# Substitutions in an antibody Fv directed at a HigA antidote protein

The target is a HigA-family addiction module antidote protein from an unclassified Stenotrophomonas.

Target sequence: MSNVTSLLPVRPGTFLVEKYMVPMGISIDELATDLRVSPALVADIIAGRKGVSAETAMRLGRYFRTTYQFWFQMQLDYDMHDARIKYADSVDRIEPMEGRKVPPSADVLRFRR

Starting Fv (heavy chain H: and light chain L:, each numbered sequentially): VH: DVQLQESGPSLVKPSQTLSLTCSVTGDLSRFFYLSWIRKFPGNRLEYMGYVIVYGDTHYNPSLKSRISITRDTSKNQYYLDLNSVTTEDTATYYCANSGPLYWGQGTLVTVSA VL: DIVLTQSPATLSVTPGNSVSLSCRASQSVENGLHWYQQKSHESPRLLIKAAEKRLSGIPSRFSGSGSGTDFTLSINSVETEDFGMYFCQQGKTKPATFGGGTKLEIK

Folding the sequences together gives this model.
Amino acid sequence: MSNVTSLLPVRPGTFLVEKYMVPMGISIDELATDLRVSPALVADIIAGRKGVSAETAMRLGRYFRTTYQFWFQMQLDYDMHDARIKYADSVDRIEPMEGRKVPPSADVLRFRR
Amino acid sequence: DVQLQESGPSLVKPSQTLSLTCSVTGDLSRFFYLSWIRKFPGNRLEYMGYVIVYGDTHYNPSLKSRISITRDTSKNQYYLDLNSVTTEDTATYYCANSGPLYWGQGTLVTVSA
Amino acid sequence: DIVLTQSPATLSVTPGNSVSLSCRASQSVENGLHWYQQKSHESPRLLIKAAEKRLSGIPSRFSGSGSGTDFTLSINSVETEDFGMYFCQQGKTKPATFGGGTKLEIK
Repeated sequence: MSNVTSLLPVRPGTFLVEKYMVPMGISIDELATDLRVSPALVADIIAGRKGVSAETAMRLGRYFRTTYQFWFQMQLDYDMHDARIKYADSVDRIEPMEGRKVPPSADVLRFRR
Repeated sequence: DVQLQESGPSLVKPSQTLSLTCSVTGDLSRFFYLSWIRKFPGNRLEYMGYVIVYGDTHYNPSLKSRISITRDTSKNQYYLDLNSVTTEDTATYYCANSGPLYWGQGTLVTVSA
Repeated sequence: DIVLTQSPATLSVTPGNSVSLSCRASQSVENGLHWYQQKSHESPRLLIKAAEKRLSGIPSRFSGSGSGTDFTLSINSVETEDFGMYFCQQGKTKPATFGGGTKLEIK
């Protein structure tokens, strides 16, 4: 519960409920109206049936006055954590390519369209 | 709309465990958390804790060693257990949802020898 | 814990007059302050959420104001059905806490 004892990624729907909806008394229908999305989408995000897309992250960021990337980065962090739990063993069986380097992040950033 | 109904014993002896059930009916498509709140004689209200349907349970620290909130999702029932009660636990107990917007009718529990 | 102090503890009013109920928080709760009414033999009823947002079905004579630490519930032209207990509640900082209540009674 305390910030000191937990550094695990949190699912965006959990963060949304715990930091905003419960404390401020925000209903699913109210949030959906204010975000201009369906109530079903909000319910799915809360339930963990759907992740937060980049578009939904922009809507949440605008509404709650965060950066647009805040919610999407949270989703990314959660998805990577979940994938490590589920797939670490199978991914570890992949042999890294020898004699050829994986492009560093700077090479990706210089890649022009 | 959601309907909430508390049930359980009206009299509990000191040192025993107080156990209550909240039955949830109606349109559950917007139901995402449930709270337990009690009202003492003298009109003092205490927020005891809540459970997020798709997430964790949260307890008031003043009760954390004694309180348990659990659920049976197949029955749409939520349970409150309060251990080691004293006469100071005599109160009307409510379950509530959405802000809380929907409250049960409340059930008076008296702790008396 | 955040302490919410409601004043006055009892407020006697003649129907038709207006009243204001105070709720003060021991530290800022921003706008995360909610107002409830509880009449005799009834469950609490949410009137105002987030300091000033009146819920659907609540008469317009009820209004809320304030932010931070000082909050007011105003009732313009009190009606006989308004008598009962009024509670403020904060949810901004865990654990959620309630004020001690104000009893609104007929003068």

All structures and binding changes described here are computed predictions, not measurements.

## Trial 1: H:Ile52Val

H:Ile52, in CDR-H2, rests against target Val17 and Glu18. Shortening it to valine is worth a look, because predicted binding does not move. Valine keeps both contacts, so the extra methyl group appears dispensable. The starting design remains the baseline.

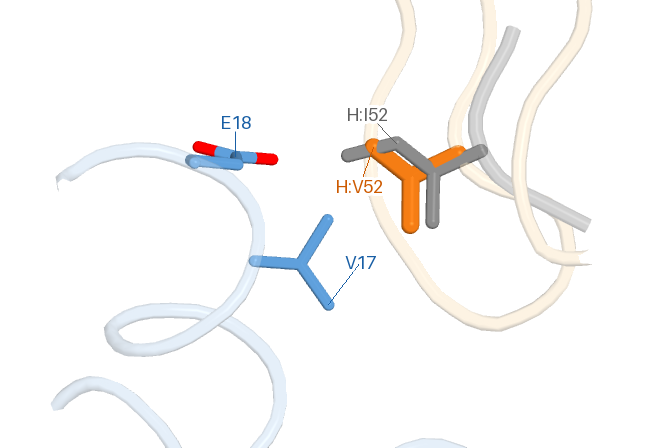
H:Ile52Val beside target Val17 and Glu18, with the old side chain gray, the new one orange and target residues blue. Dashes in these pictures mark polar contacts in a single prediction; the text counts only contacts that most of the models share.

## Trial 2: H:Tyr50Phe

This substitution removes the hydroxyl from a CDR-H2 ring that touches target Val22. The variant's affinity is estimated to be close to that of the baseline. Phenylalanine still meets Val22, suggesting that the ring suffices for this contact. Tyrosine is retained.

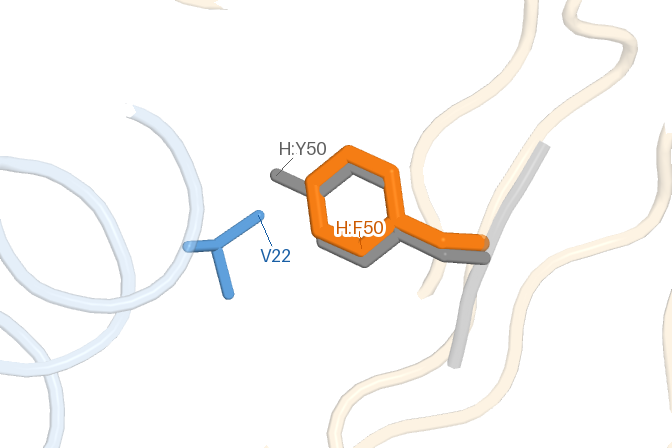
H:Tyr50Phe beside target Val22.

## Trial 3: H:Ile52Lys

Lysine replaces the isoleucine lying against target Val17 and Glu18. In short, binding is likely much worse. Lysine forms a salt bridge with Glu18, and two light-chain salt bridges appear, but the original packing is lost, as is the backbone hydrogen bond between H:Tyr54 and target Arg11. Charge pairing apparently cannot replace a compact, fitted side chain. Isoleucine stays.

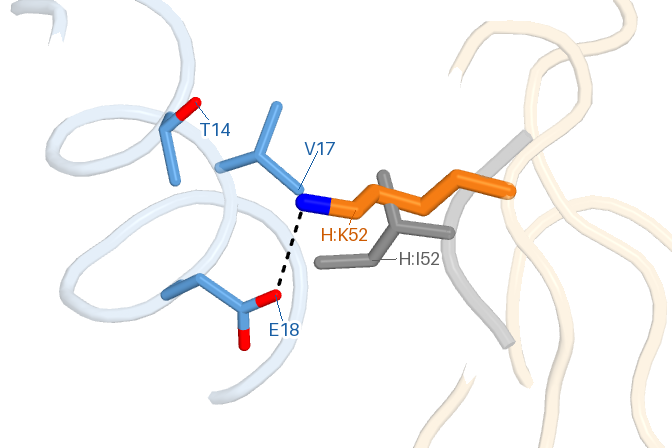
H:Ile52Lys with target Thr14, Val17 and Glu18.

## Trial 4: H:Gly99Val and L:Gly91Leu

H:Gly99 in CDR-H3 only grazes target Gly25, and L:Gly91 in CDR-L3 only grazes target Pro23. The predicted consequence of enlarging both is strengthened binding. Valine now presses against Gly25, leucine covers target Val22 and Pro23, and L:Lys94 gains a salt bridge to target Glu18. Nonpolar side chains probably fill space the glycines left empty, although neither can be credited alone. Both enter the baseline.

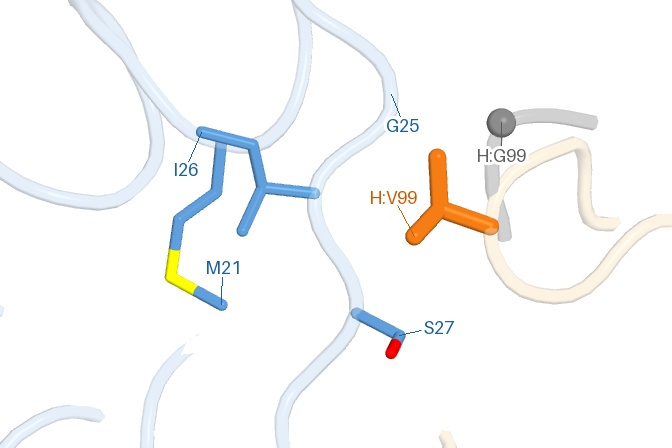
H:Gly99Val with target Met21, Gly25, Ile26 and Ser27.

## Trial 5: H:Phe32Leu

H:Phe32, in CDR-H1, lies across target Val17, Met21 and Ile28. Relative to the baseline, leucine is predicted to disfavor complex formation. It touches target Ile28 and Ile46 but leaves Val17 and Met21, while L:Leu91 loses target Pro23. This hydrophobic patch seems to need the breadth of the ring, which is kept.

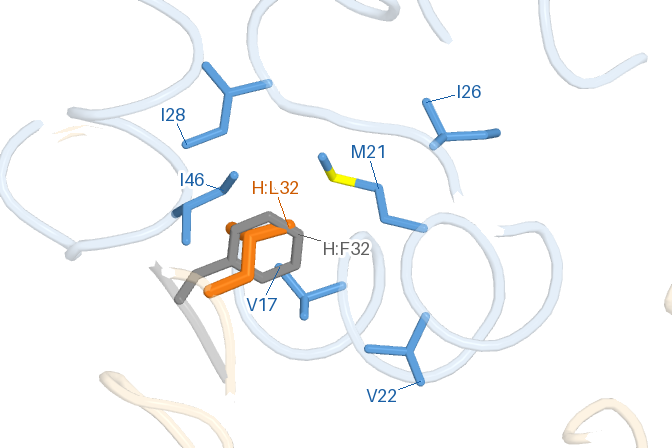
H:Phe32Leu with target Val17, Met21, Ile28 and Ile46.

## Trial 6: H:Asp56Asn

H:Asp56, in CDR-H2, sits near another negative charge, target Glu18. The asparagine variant is expected to bind about equally well. The neutral amide removes the like-charge pairing but scarcely reaches Glu18, suggesting that the repulsion costs little. Aspartate remains.

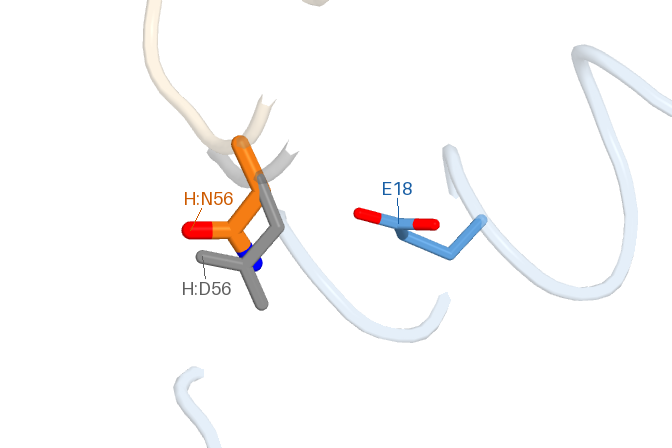
H:Asp56Asn beside target Glu18.

## Trial 7: L:Leu91Tyr

L:Leu91 covers target Val22 and Pro23. Its replacement by tyrosine deserves attention, because it impairs predicted binding. The ring contacts target Pro23 and Met24, while L:His34 loses both its hydrogen bond to the Pro23 backbone and its contact with Met24. The larger side chain probably crowds a useful neighbor. The baseline keeps leucine.

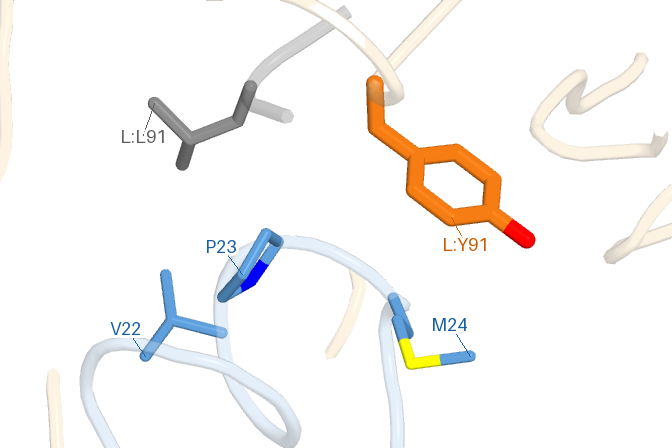
L:Leu91Tyr with target Val22, Pro23 and Met24.

## Trial 8: H:Tyr54Ser

H:Tyr54, in CDR-H2, lies against target Ile46 and Ala47 and makes a backbone hydrogen bond with target Arg11. The serine variant's affinity is estimated to be higher than that of the baseline.

Serine keeps only the Ala47 contact, but other residues gain: H:Phe32 reaches Ile46, H:Val53 meets Ala47, and H:Asp56 hydrogen-bonds to target Thr14. Removing the bulky ring plausibly lets these neighbors settle closer. Serine is carried forward.

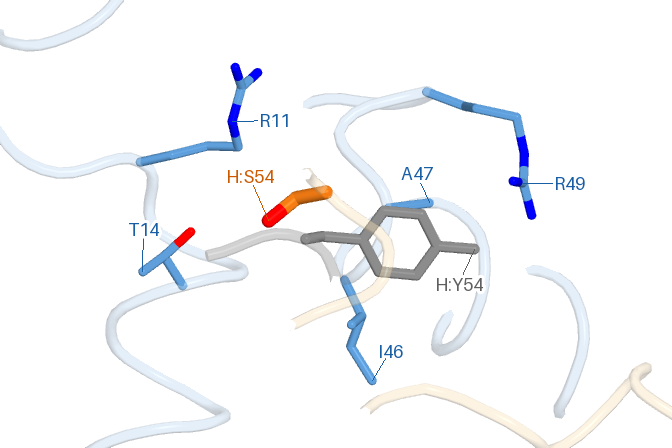
H:Tyr54Ser with target Arg11, Thr14, Ile46 and Ala47.

## Trial 9: H:His58Tyr and L:Asn31Pro

In this baseline, H:His58 in CDR-H2 has no consistent target contact, and L:Asn31 in CDR-L1 just brushes target Met24. In brief, the pair likely leaves binding unchanged. Tyrosine only skims target Glu18, and proline stays marginal at Met24. H:Asp56 gains a salt bridge to target Arg11, while H:Tyr50 loses target Val22. Both substituted positions appear peripheral, and neither change is kept.

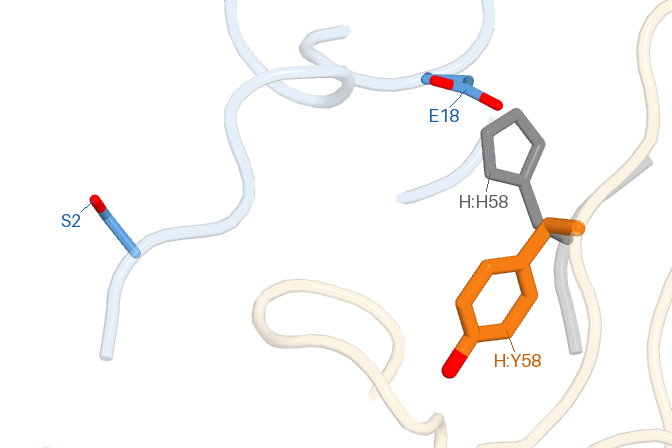
H:His58Tyr with target Ser2 and Glu18.

## Trial 10: H:Phe32Gly

Glycine removes the ring that now spans target Val17, Met21, Ile28 and Ile46. The computed consequence is greatly weakened binding. Only faint contacts with Ile28 and Ile46 remain; H:Arg30 also loses Ile28, and L:Leu91 loses target Pro23. As with leucine, poorer coverage of the hydrophobic patch is the likely cause. Phenylalanine stays.

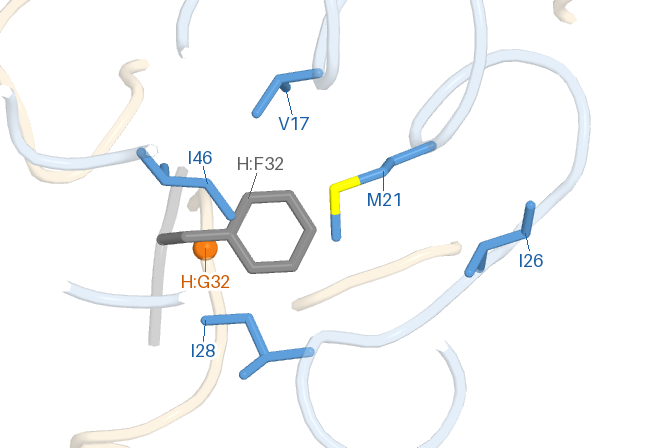
H:Phe32Gly with target Val17, Met21, Ile28 and Ile46.

## Trial 11: L:Lys49Arg

The framework residue L:Lys49 touches target Gly25, hydrogen-bonds to its backbone and forms a salt bridge with target Glu30. Relative to the baseline, arginine is predicted to leave complex formation unaffected. It keeps these interactions and adds a hydrogen bond to the backbone of target Met24, while two salt bridges appear elsewhere. Either positive side chain apparently serves, with no evident benefit from the additions. Lysine is retained.

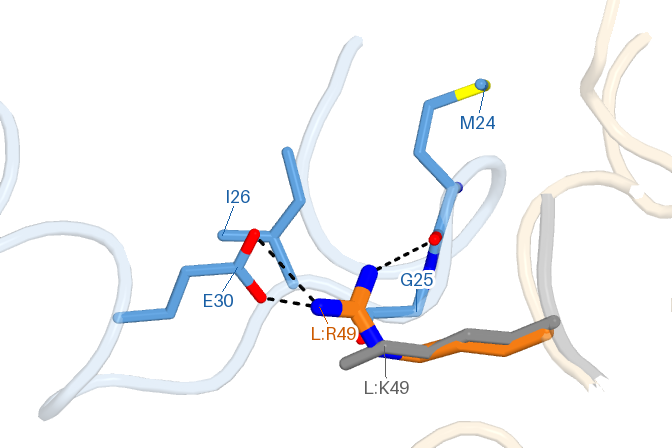
L:Lys49Arg with target Met24, Gly25, Ile26 and Glu30.

## Trial 12: H:Tyr33His and H:Ser54Asp

H:Tyr33, in CDR-H1, contacts target Val22, and H:Ser54 contacts target Ala47. This pair of substitutions is instructive, because it impairs modelled binding.

Both contacts survive, and aspartate adds a salt bridge to target Arg11 and a hydrogen bond to target Thr14. However, H:Asp56 loses its own bond to Thr14 and sits near the like charge of target Glu18. The two aspartates may compete, or histidine may be the poorer partner for Val22; the effects cannot be separated. The baseline stands.

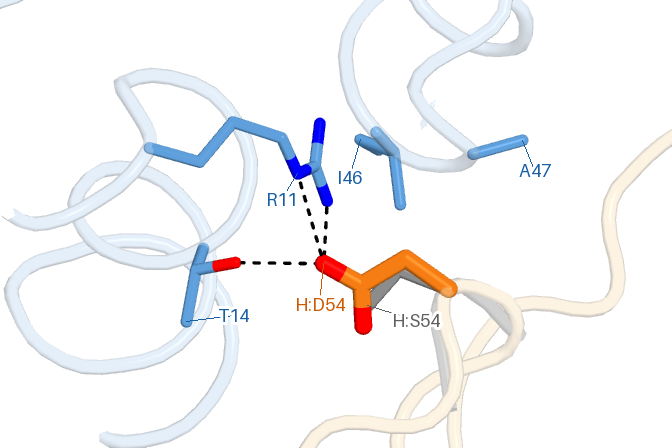
H:Ser54Asp with target Arg11, Thr14, Ile46 and Ala47.

## Trial 13: H:Ser54Asn

The serine touching target Ala47 now becomes asparagine. In short, binding is likely better. Asparagine lies against target Arg11 and Ala47 and hydrogen-bonds to target Thr14 and the backbone of target Ile46. H:Asp56 gains a salt bridge to Arg11, and H:Tyr50 trades target Val22 for a hydrogen bond to target Glu18.

A small neutral amide both donates and accepts hydrogen bonds, which probably lets it link these groups without repelling H:Asp56. Asparagine joins the baseline.

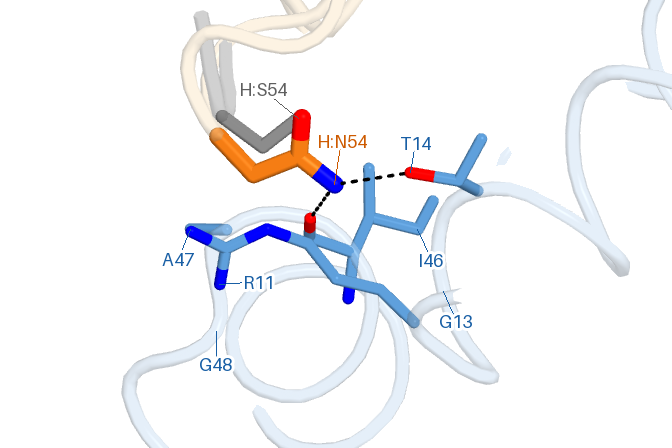
H:Ser54Asn with target Arg11, Thr14, Ile46 and Ala47.

## Trial 14: H:Asn54Arg and L:Gly32Ala

H:Asn54 links target Thr14 and Ile46, while L:Gly32 in CDR-L1 hardly reaches target Pro23 and Met24. The predicted consequence of the pair is sharply weakened binding. Alanine remains marginal. Arginine loses both hydrogen bonds and brings positive charge beside target Arg11, whose salt bridge with H:Asp56 disappears. Arginine is thus the likelier cause, though alanine may contribute. Neither is kept.

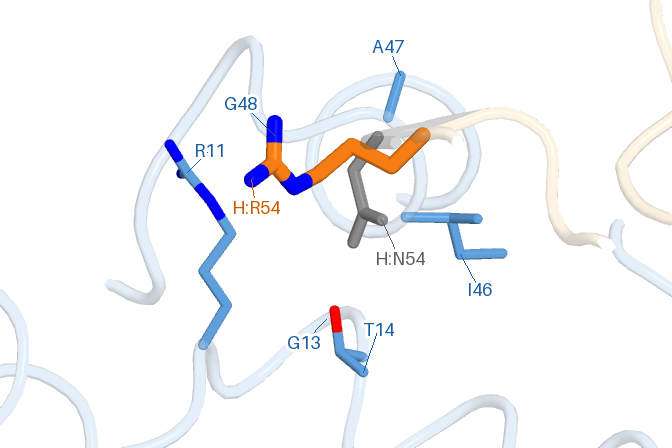
H:Asn54Arg with target Arg11, Thr14, Ile46 and Ala47.

## Trial 15: H:Asn54Lys

The same asparagine, bonded to target Thr14 and Ile46, is now replaced alone. Relative to the baseline, lysine is predicted to strongly disfavor complex formation. Both hydrogen bonds vanish again, as does the salt bridge between H:Asp56 and target Arg11. This supports the inference that a long, positive side chain is poorly tolerated beside Arg11. Asparagine stays.

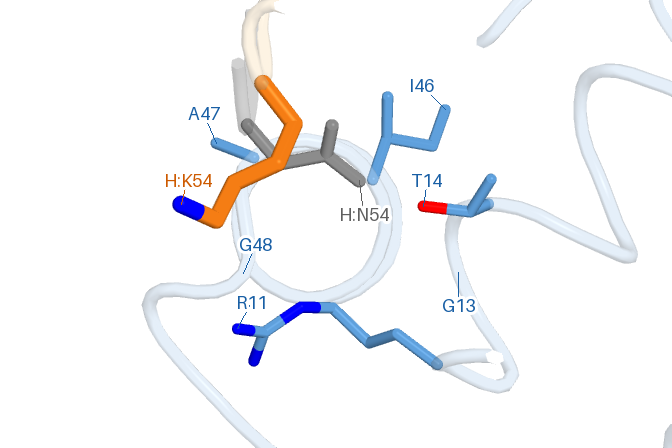
H:Asn54Lys with target Arg11, Thr14, Ile46 and Ala47.

## Trial 16: H:Ile52Leu

H:Ile52 now rests on target Thr14 and Val17. The leucine variant is expected to bind far worse. It touches the same two residues, so the contacts do not explain the loss. Isoleucine and valine branch at the beta carbon, whereas leucine and lysine do not, so shape may matter against this helix. Isoleucine is retained.

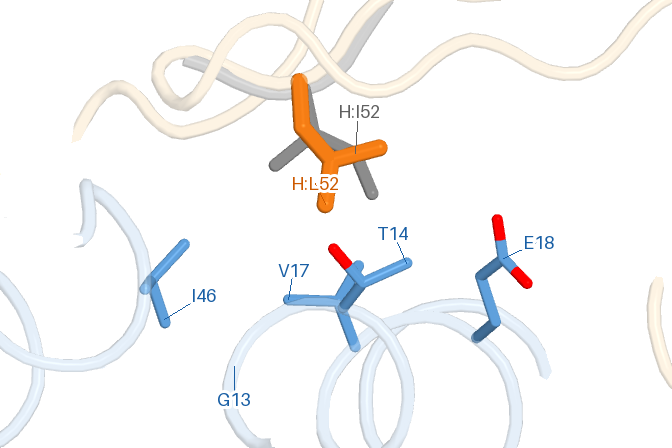
H:Ile52Leu with target Thr14, Val17 and Glu18.

## Trial 17: H:Tyr33Gln

H:Tyr33 now contacts target Val17 and Val22. Glutamine here is notable because it leaves predicted binding about the same. It only brushes the two valines, while H:Val53 gains contact with target Ile46. The ring may contribute little, or the new contact may compensate. The baseline is unchanged.

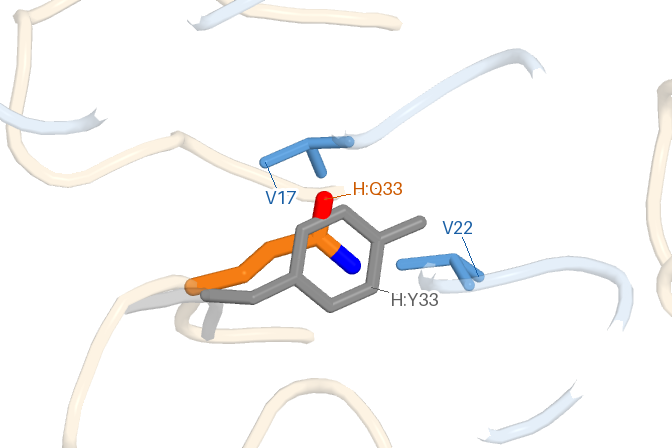
H:Tyr33Gln beside target Val17 and Val22.

## The final design: H:Tyr54Asn, H:Gly99Val and L:Gly91Leu

The best design is the baseline established in trial 13. It is predicted to bind far better than the starting Fv, and its interface is modelled with confidence.

Final Fv: VH: DVQLQESGPSLVKPSQTLSLTCSVTGDLSRFFYLSWIRKFPGNRLEYMGYVIVNGDTHYNPSLKSRISITRDTSKNQYYLDLNSVTTEDTATYYCANSVPLYWGQGTLVTVSA VL: DIVLTQSPATLSVTPGNSVSLSCRASQSVENGLHWYQQKSHESPRLLIKAAEKRLSGIPSRFSGSGSGTDFTLSINSVETEDFGMYFCQQLKTKPATFGGGTKLEIK

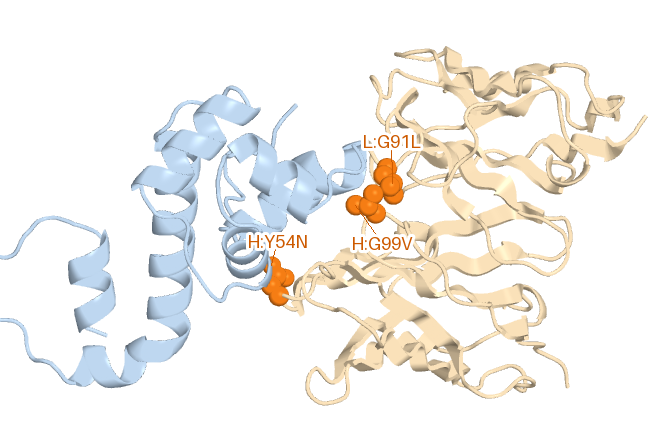
The final complex, with the target pale blue, the binder pale orange and side chains that differ from the start as orange spheres.

## What this target wants from a binder

The predictions favor fitted nonpolar contacts on the target's helices: a broad ring at H:32 over Val17, Met21, Ile28 and Ile46, and a beta-branched residue at H:52 against Val17. Valine at H:99 and leucine at L:91, favored as a pair, extend this packing to target Gly25 and Val22.

Beside target Arg11 and Thr14, they favor a small, neutral, polar residue at H:54, with asparagine the best of those tried. The modelled interface also pairs H:Asp56, L:Lys94 and L:Lys49 with target Arg11, Glu18 and Glu30, respectively. H:33, H:50, H:56, H:58, L:31 and L:49 each tolerate at least one alternative.

The predictions argue against shrinking H:Phe32, placing leucine or lysine at H:52, enlarging L:Leu91 to tyrosine, and putting bulk or positive charge at H:54.